# A nanobody against archaeal dihydroneopterin aldolase

The target, dihydroneopterin aldolase: MDIEDRYFKNISSRERVIFEGAITMGALFHQFVGTPVNSENAETLEKSIKEAMELQPCIEEVEVKIDRKMLEEAKSKFNYVSLNGDMLDIRVVSKYADKKAVLRMEYIEELKYPLMYVEDINE

The starting nanobody, numbered sequentially along its chain: EVQLVESGGGVVQPGGSLRLSCAASGFTFSSSKMSWVRQAPGKGPEWVSSILAVAGITLYADSVKGRFTISRDNSKNTLYLQMNSLRPEDTALYYCARDENIEEVLEEVDGGLHSSQGTLVTVSS

Predicted complex (target, then binder):
Amino acid sequence: MDIEDRYFKNISSRERVIFEGAITMGALFHQFVGTPVNSENAETLEKSIKEAMELQPCIEEVEVKIDRKMLEEAKSKFNYVSLNGDMLDIRVVSKYADKKAVLRMEYIEELKYPLMYVEDINE
Amino acid sequence: EVQLVESGGGVVQPGGSLRLSCAASGFTFSSSKMSWVRQAPGKGPEWVSSILAVAGITLYADSVKGRFTISRDNSKNTLYLQMNSLRPEDTALYYCARDENIEEVLEEVDGGLHSSQGTLVTVSS
């Protein structure tokens, strides 16, 4: 049984690459929010997020950065604080057939929240 | 009503192993991030490990990495913590939690407000 013919035949490669990038970014972002982080484990967590997202269908490359300044400014009476979206800067490259899309998540100061968006689509 | 029941604690010698279990009910277990936290006698609570709902994604505190393995069985609504190479500093009351915000879980345990009773692990010779 060909999954592509059964479930994806009604969308183009361009639509598919956007869909897979977006669902990966949104779904996995919500899994990582609330995760324990501090200055000492931040690099390990960045690598874990990168590896988890790169395992997803059609995901070619992921870069993750946790804002160290925001992390140092966070108050906690415990050894770890909860990761939140304001601290995350993520770039996802998705690929399907001959299409690539670059998706971003970054905190936008004038909007005061982390924005997820499609930065670029290559043919 | 959310209920979490830990079990599997006991007394072991240094270098020994234990497997903790957490039976969950009252929520959709398979779609929830789950965590283990612990509190040693007279100490503040600390995060131990988390398992995300997306298969295969696990996270560990540095103090337990390489020695502990978190896992889940969604068909049984059960969370596990396999603890190997146990050390005296692993002695603590261990709690499982549905973890949407680790700081909230730690505050609940610190304040004695966490809904479960935990399971005691004692590592001594």

Every structure here is computed, and every statement about binding is inferred from those models without any measurement.

## CDR3, CDR1 and the flank of CDR2

The predicted binding call for valine in place of Leu106, in the binder's CDR3, is a loss. Leucine rests against target Phe78, whereas the valine variant cannot be placed reliably on the target, leaving no new contacts to compare. The starting design remains the template, the best design so far and the one that receives the next change.

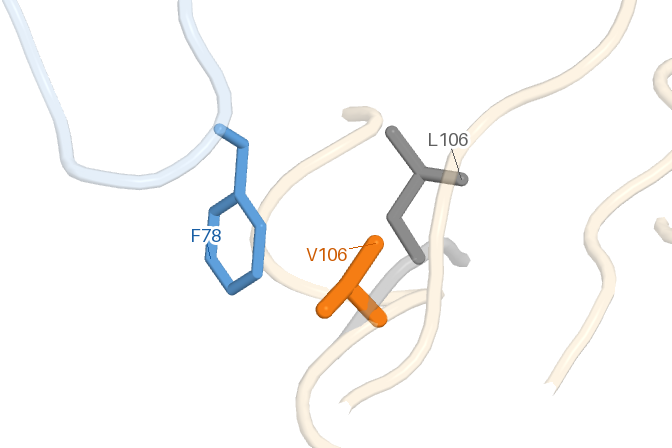
Valine in place of Leu106 beside target Phe78, with the old side chain gray, the new one orange and the target blue. Here and below, any dashes link polar atoms that lie close in one sampled model; the text counts only contacts that most of the models share.

With asparagine in place of Lys33, in CDR1, predicted binding is about flat. Lysine hydrogen-bonds to target Thr35 and the backbone of target Val33. Asparagine bonds instead to the backbone of target Gln31, while binder Ala53 loses its backbone bond to that residue. The exchange appears even and is not kept.

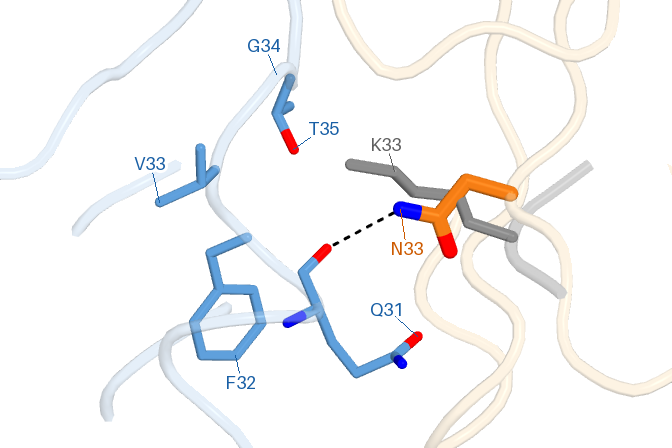
Asparagine in place of Lys33, with target residues Gln31 through Thr35.

The variant with aspartate in place of Asn101 and valine in place of Leu106 is predicted to be better able to bind. Position 101 gives up its hydrogen bond to target Ser82 and has no lasting partner, while Val106 lies against both Phe78 and Tyr80 of the target. Binder Ile102 trades target Pro36 and Ser82 for Tyr80, and binder Trp47 gains a backbone hydrogen bond to target Asn79. Since valine alone is unfavorable, aspartate seems to help, perhaps by altering how CDR3 sits. This variant becomes the template.

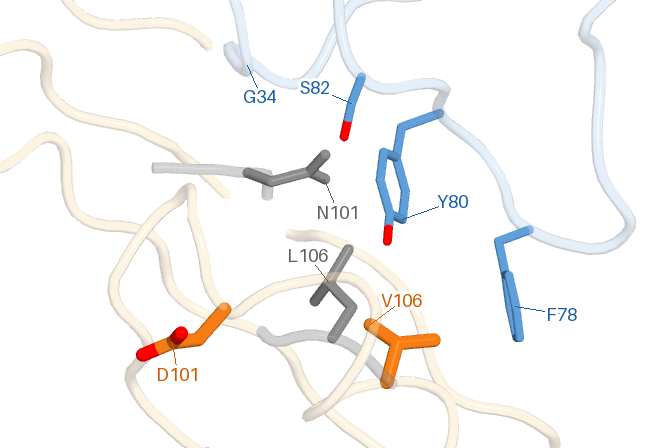
Aspartate in place of Asn101 and valine in place of Leu106, with target Gly34, Phe78, Tyr80 and Ser82.

With isoleucine in place of Leu59, on the flank of CDR2, the modelled complex is about equally stable. The side chain leaves the target's helical Asn41 and Leu45 for Thr35 on a strand. Binder Val54 adds a backbone bond to target Gln31, and binder Ile57 meets target Ala52. The rearrangement brings no clear advantage, so Leu59 stays.

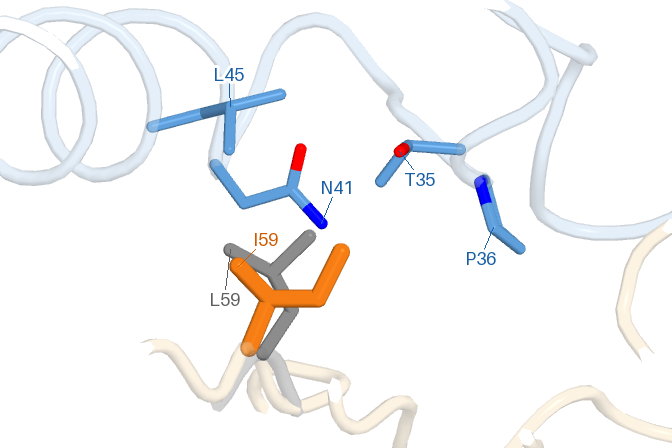
Isoleucine in place of Leu59, with target Thr35, Pro36, Asn41 and Leu45.

Leucine in place of Ile102, together with asparagine in place of Glu103, is a predicted improvement. Leu102 keeps the contact with target Tyr80 and also reaches target Pro36. Asn103 hydrogen-bonds to target Tyr80 and Ser82, where glutamate bonds only to the serine. Leucine branches farther from the backbone and may fit the two rings better, though this variant cannot apportion the credit. Both changes enter the template.

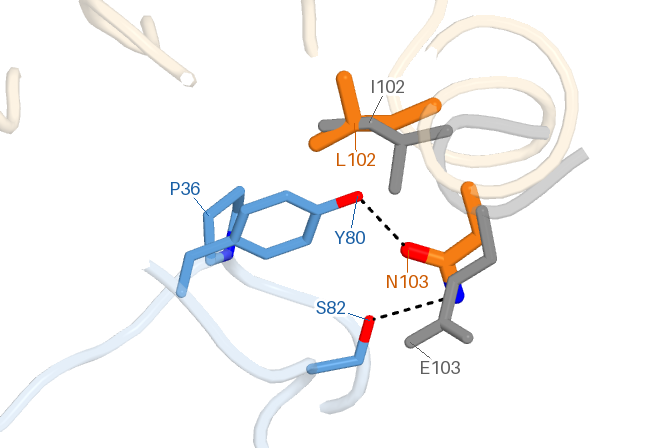
Leucine in place of Ile102 and asparagine in place of Glu103, with target Pro36, Tyr80 and Ser82.

On this template, the computed call for asparagine in place of Lys33 is a gain. Lysine here bonds to the target backbone at Gln31 and Val33, and asparagine retains only the Gln31 link. However, binder Leu52 now meets target Thr35, and binder Asp99 meets target Pro36. A shorter, neutral side chain may let its neighbors settle closer once CDR3 has changed, which would explain why the same change was neutral earlier. Asn33 is carried forward.

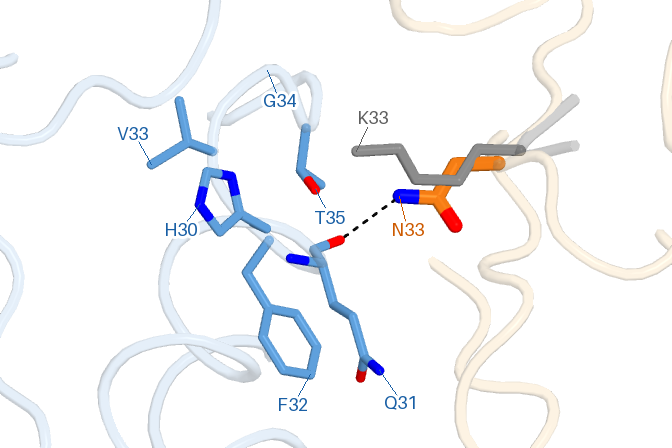
Asparagine in place of Lys33, with target residues His30 through Thr35.

## The target's Lys77 loop and Pro36 patch

For leucine in place of Asp110, late in CDR3, predicted binding is roughly level. Aspartate forms a salt bridge with target Lys77 and leans on target Phe78. Leucine lies against both, while binder Glu107 takes up a salt bridge to the lysine, plausibly compensating for the lost charge. The template keeps Asp110.

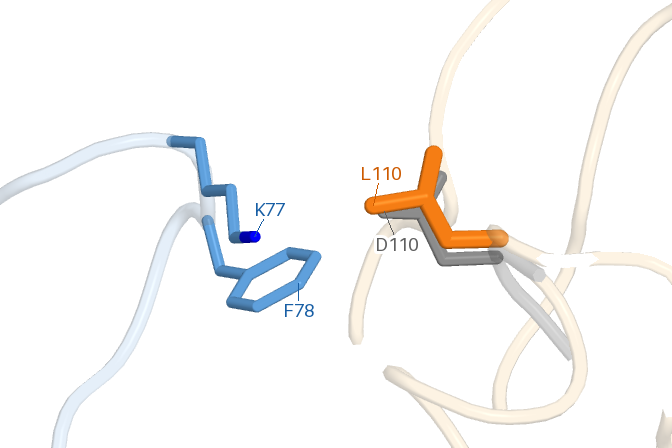
Leucine in place of Asp110, with target Lys77 and Phe78.

Aspartate in place of Asn33, with valine in place of Leu102, is expected to leave the binder far less able to bind. The template's bond to the target's Gln31 backbone and its packing against target Pro36 and Tyr80 give way to a complex with no dependable arrangement. Aspartate lacks asparagine's side-chain hydrogen-bond donor, and valine has less reach than leucine. Either could be responsible, and neither is kept.

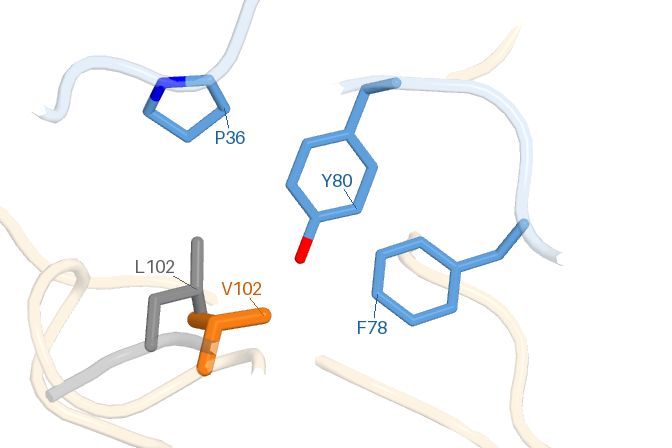
Valine in place of Leu102, with target Pro36, Phe78 and Tyr80.

With glutamate in place of Asp110, the complex is predicted to be about as stable as before. The longer acid preserves the salt bridge to target Lys77 and the contact with target Phe78, and binder Glu107 also pairs with the lysine. The site appears to accept the extra length without rewarding it, and the template stands.

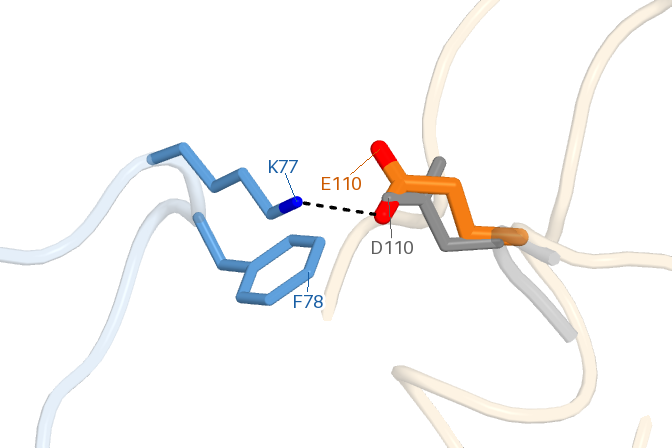
Glutamate in place of Asp110, with target Lys77 and Phe78.

Serine in place of Leu52, in CDR2, with methionine in place of Leu102, is a large predicted setback. Leu52 covers target Phe32 and Thr35, whereas serine only grazes Thr35 and Pro36. Met102 leaves target Pro36 and Tyr80 for Phe78. The whole binder shifts: its Asn33 moves from target Gln31 to Gly34, and its Trp47 from target Pro36 to Phe78. One or both leucines probably help set the binding position, and both are retained.

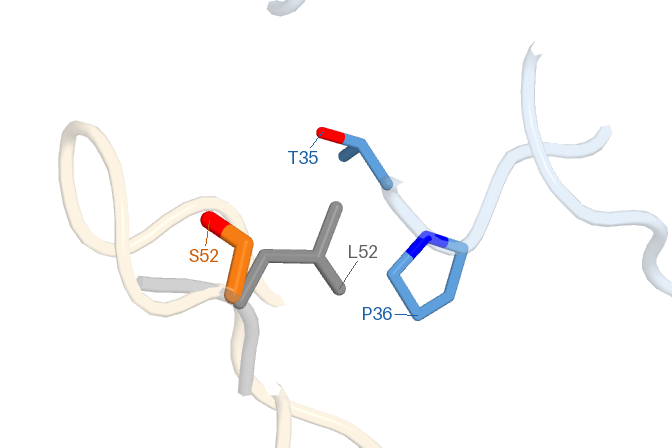
Serine in place of Leu52 near target Thr35 and Pro36, with the old binder laid onto the new pose.

## The target's aromatic rings and helical face

The predicted call for glutamate in place of Asn103 is essentially no change. Glutamate makes hydrogen bonds to the same target residues, Tyr80 and Ser82, and also rests against the tyrosine. This hints that Leu102 mattered more in the earlier paired gain, although position 33 has changed since. Asn103 stays.

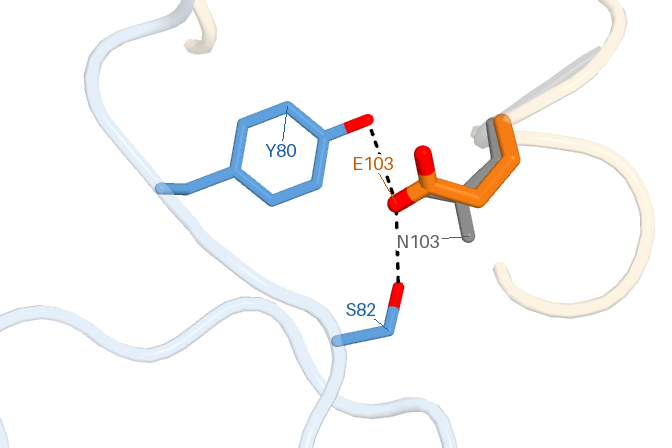
Glutamate in place of Asn103, with target Tyr80 and Ser82.

With glycine in place of Asn103 and leucine in place of Val106, computed binding is down. Glycine forfeits the hydrogen bonds to target Tyr80 and Ser82. Leucine contacts target Phe78 and Tyr80 as valine does, but binder Asp110 slips off Phe78. Lost bonds, a looser loop or added bulk could each contribute, and the template is unchanged.

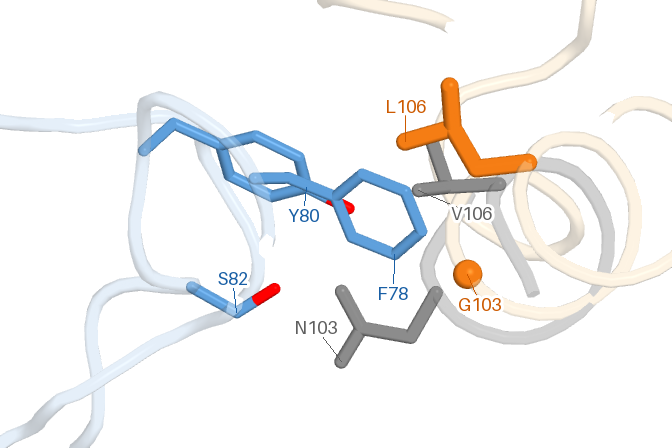
Glycine in place of Asn103 and leucine in place of Val106, with target Phe78, Tyr80 and Ser82.

The variant with leucine in place of Ile57, in CDR2, and threonine in place of Asp110 is predicted to bind far less well. Position 57 keeps target Ser48 but loses target Phe32. Threonine makes no salt bridge and scarcely reaches target Lys77 or Phe78, and binder Glu107 also leaves Phe78. Weakening two separate patches at once may explain the size of the drop. Neither change is adopted.

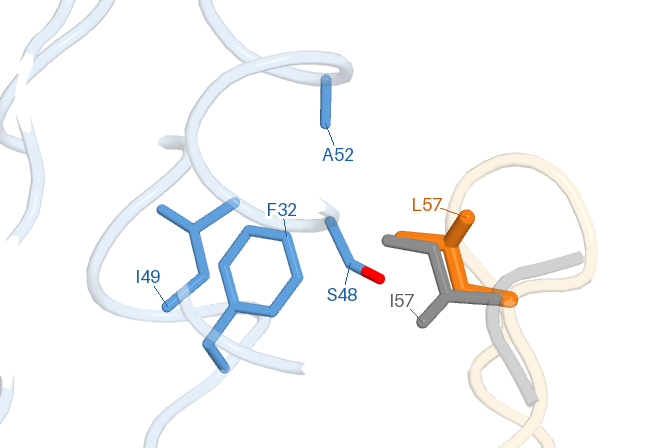
Leucine in place of Ile57, with target Phe32, Ser48, Ile49 and Ala52.

With threonine in place of Leu102 and phenylalanine in place of Val106, the modelled complex is far less stable. The smaller, more polar threonine holds target Tyr80 but loses target Pro36. Phenylalanine meets the same target rings as valine, Phe78 and Tyr80, and may crowd them. The two effects cannot be separated, and the variant is set aside.

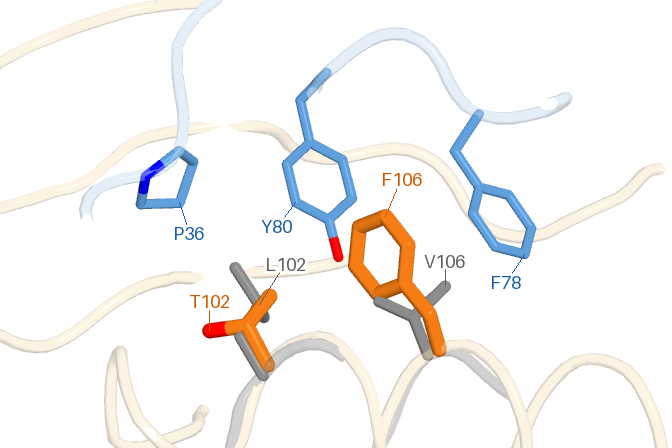
Threonine in place of Leu102 and phenylalanine in place of Val106, with target Pro36, Phe78 and Tyr80.

Tyrosine in place of Ile57 is predicted to be a wash. It gives up target Phe32, keeps target Ser48, and both touches and hydrogen-bonds to target Glu51, while binder Leu59 gains target Thr44. The new contacts along the helix seem to offset the lost one. Ile57 remains.

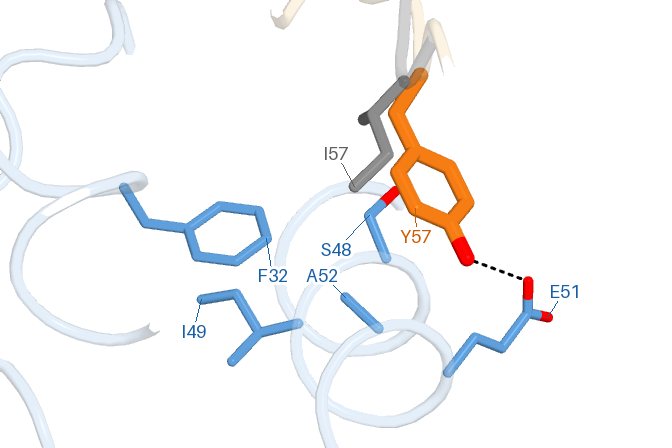
Tyrosine in place of Ile57, with target Phe32, Ser48, Glu51 and Ala52.

## The center and edges of the interface

The computed call for tyrosine in place of Leu102 and arginine in place of Asp110 is a large loss. No reliable binding position emerges, so explanations rest on the old contacts. Tyrosine may be too large for leucine's place against target Pro36 and Tyr80, and arginine puts a positive charge where aspartate pairs with target Lys77. The template holds.

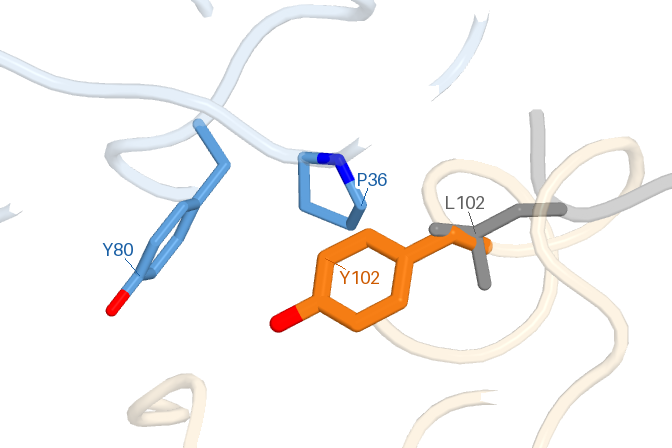
Tyrosine in place of Leu102, with target Pro36 and Tyr80.

For arginines in place of Ser35 and Ser50, on the binder strands beside CDR1 and CDR2, predicted binding is sharply down. Both serines just brush target Pro36, and with the arginines the binder finds no convincing placement. Light contact need not mean spare room: two long, charged side chains probably cannot be buried here. The serines stay.

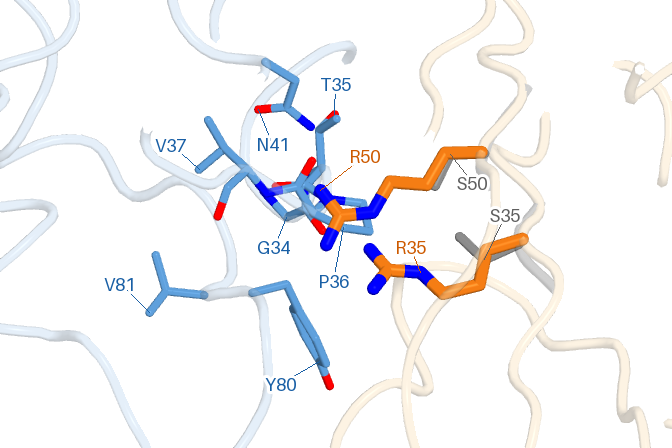
Arginines in place of Ser35 and Ser50, laid onto the earlier design's pose, near target Gly34 through Val37, Asn41, Tyr80 and Val81.

Leucine in place of Val54, in CDR2, with glutamine in place of Val106, is expected to leave the binder less able to bind. Leu54 keeps target Gln31 and Phe32 and adds Ala52. Gln106 still lies against target Phe78 and Tyr80, though binder Asp110 loses Phe78. The contacts do not clearly explain the decline, but placing a polar amide against the rings may carry a cost. Neither change is kept.

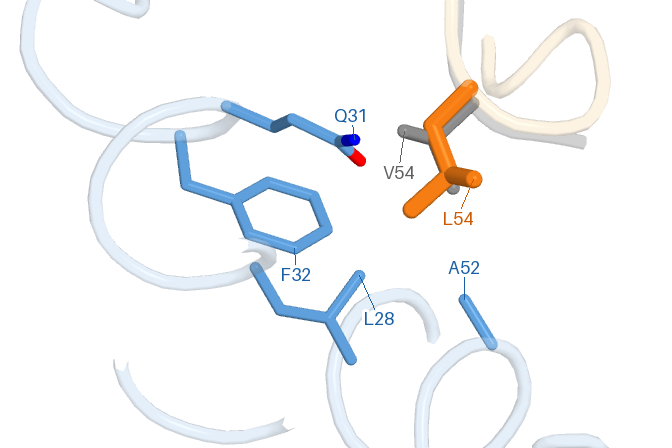
Leucine in place of Val54, with target Leu28, Gln31, Phe32 and Ala52.

## The whole interface

The best design carries Asn33, Asp101, Leu102, Asn103 and Val106, and is predicted to bind far better than the start, with a confidently modelled interface.

Its sequence: EVQLVESGGGVVQPGGSLRLSCAASGFTFSSSNMSWVRQAPGKGPEWVSSILAVAGITLYADSVKGRFTISRDNSKNTLYLQMNSLRPEDTALYYCARDEDLNEVVEEVDGGLHSSQGTLVTVSS

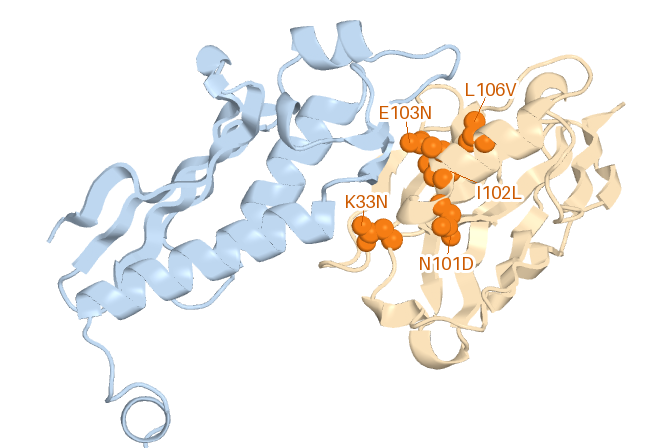
The final complex, with the target pale blue, the binder pale orange and the side chains that differ from the start as orange spheres.

The predictions favor a binder that covers target Pro36, Phe78 and Tyr80 with well-fitted nonpolar side chains. Binder Leu102 and Val106 do this alongside framework Pro45 and Trp47, with the valine favored in the company of Asp101. Binder position 103 suits a hydrogen-bonding partner for target Tyr80 and Ser82, either asparagine or glutamate. With that CDR3, a short neutral donor at binder position 33 is preferred for the target's Gln31 backbone, while binder Leu52, Val54 and Ile57 gather around target Phe32.

The edges are more permissive: the binder accepts tyrosine at 57, isoleucine at 59, and glutamate or leucine at 110 with little predicted effect. The warnings for this design come from paired changes, so individual blame is uncertain. The predictions disfavor variants that replace Leu102 with a smaller, more polar, more flexible or aromatic residue, enlarge Val106, cut back the side chains at 52 or 103, make 33 acidic, combine leucine at 57 with threonine at 110, or bring arginine up against target Pro36 or Lys77.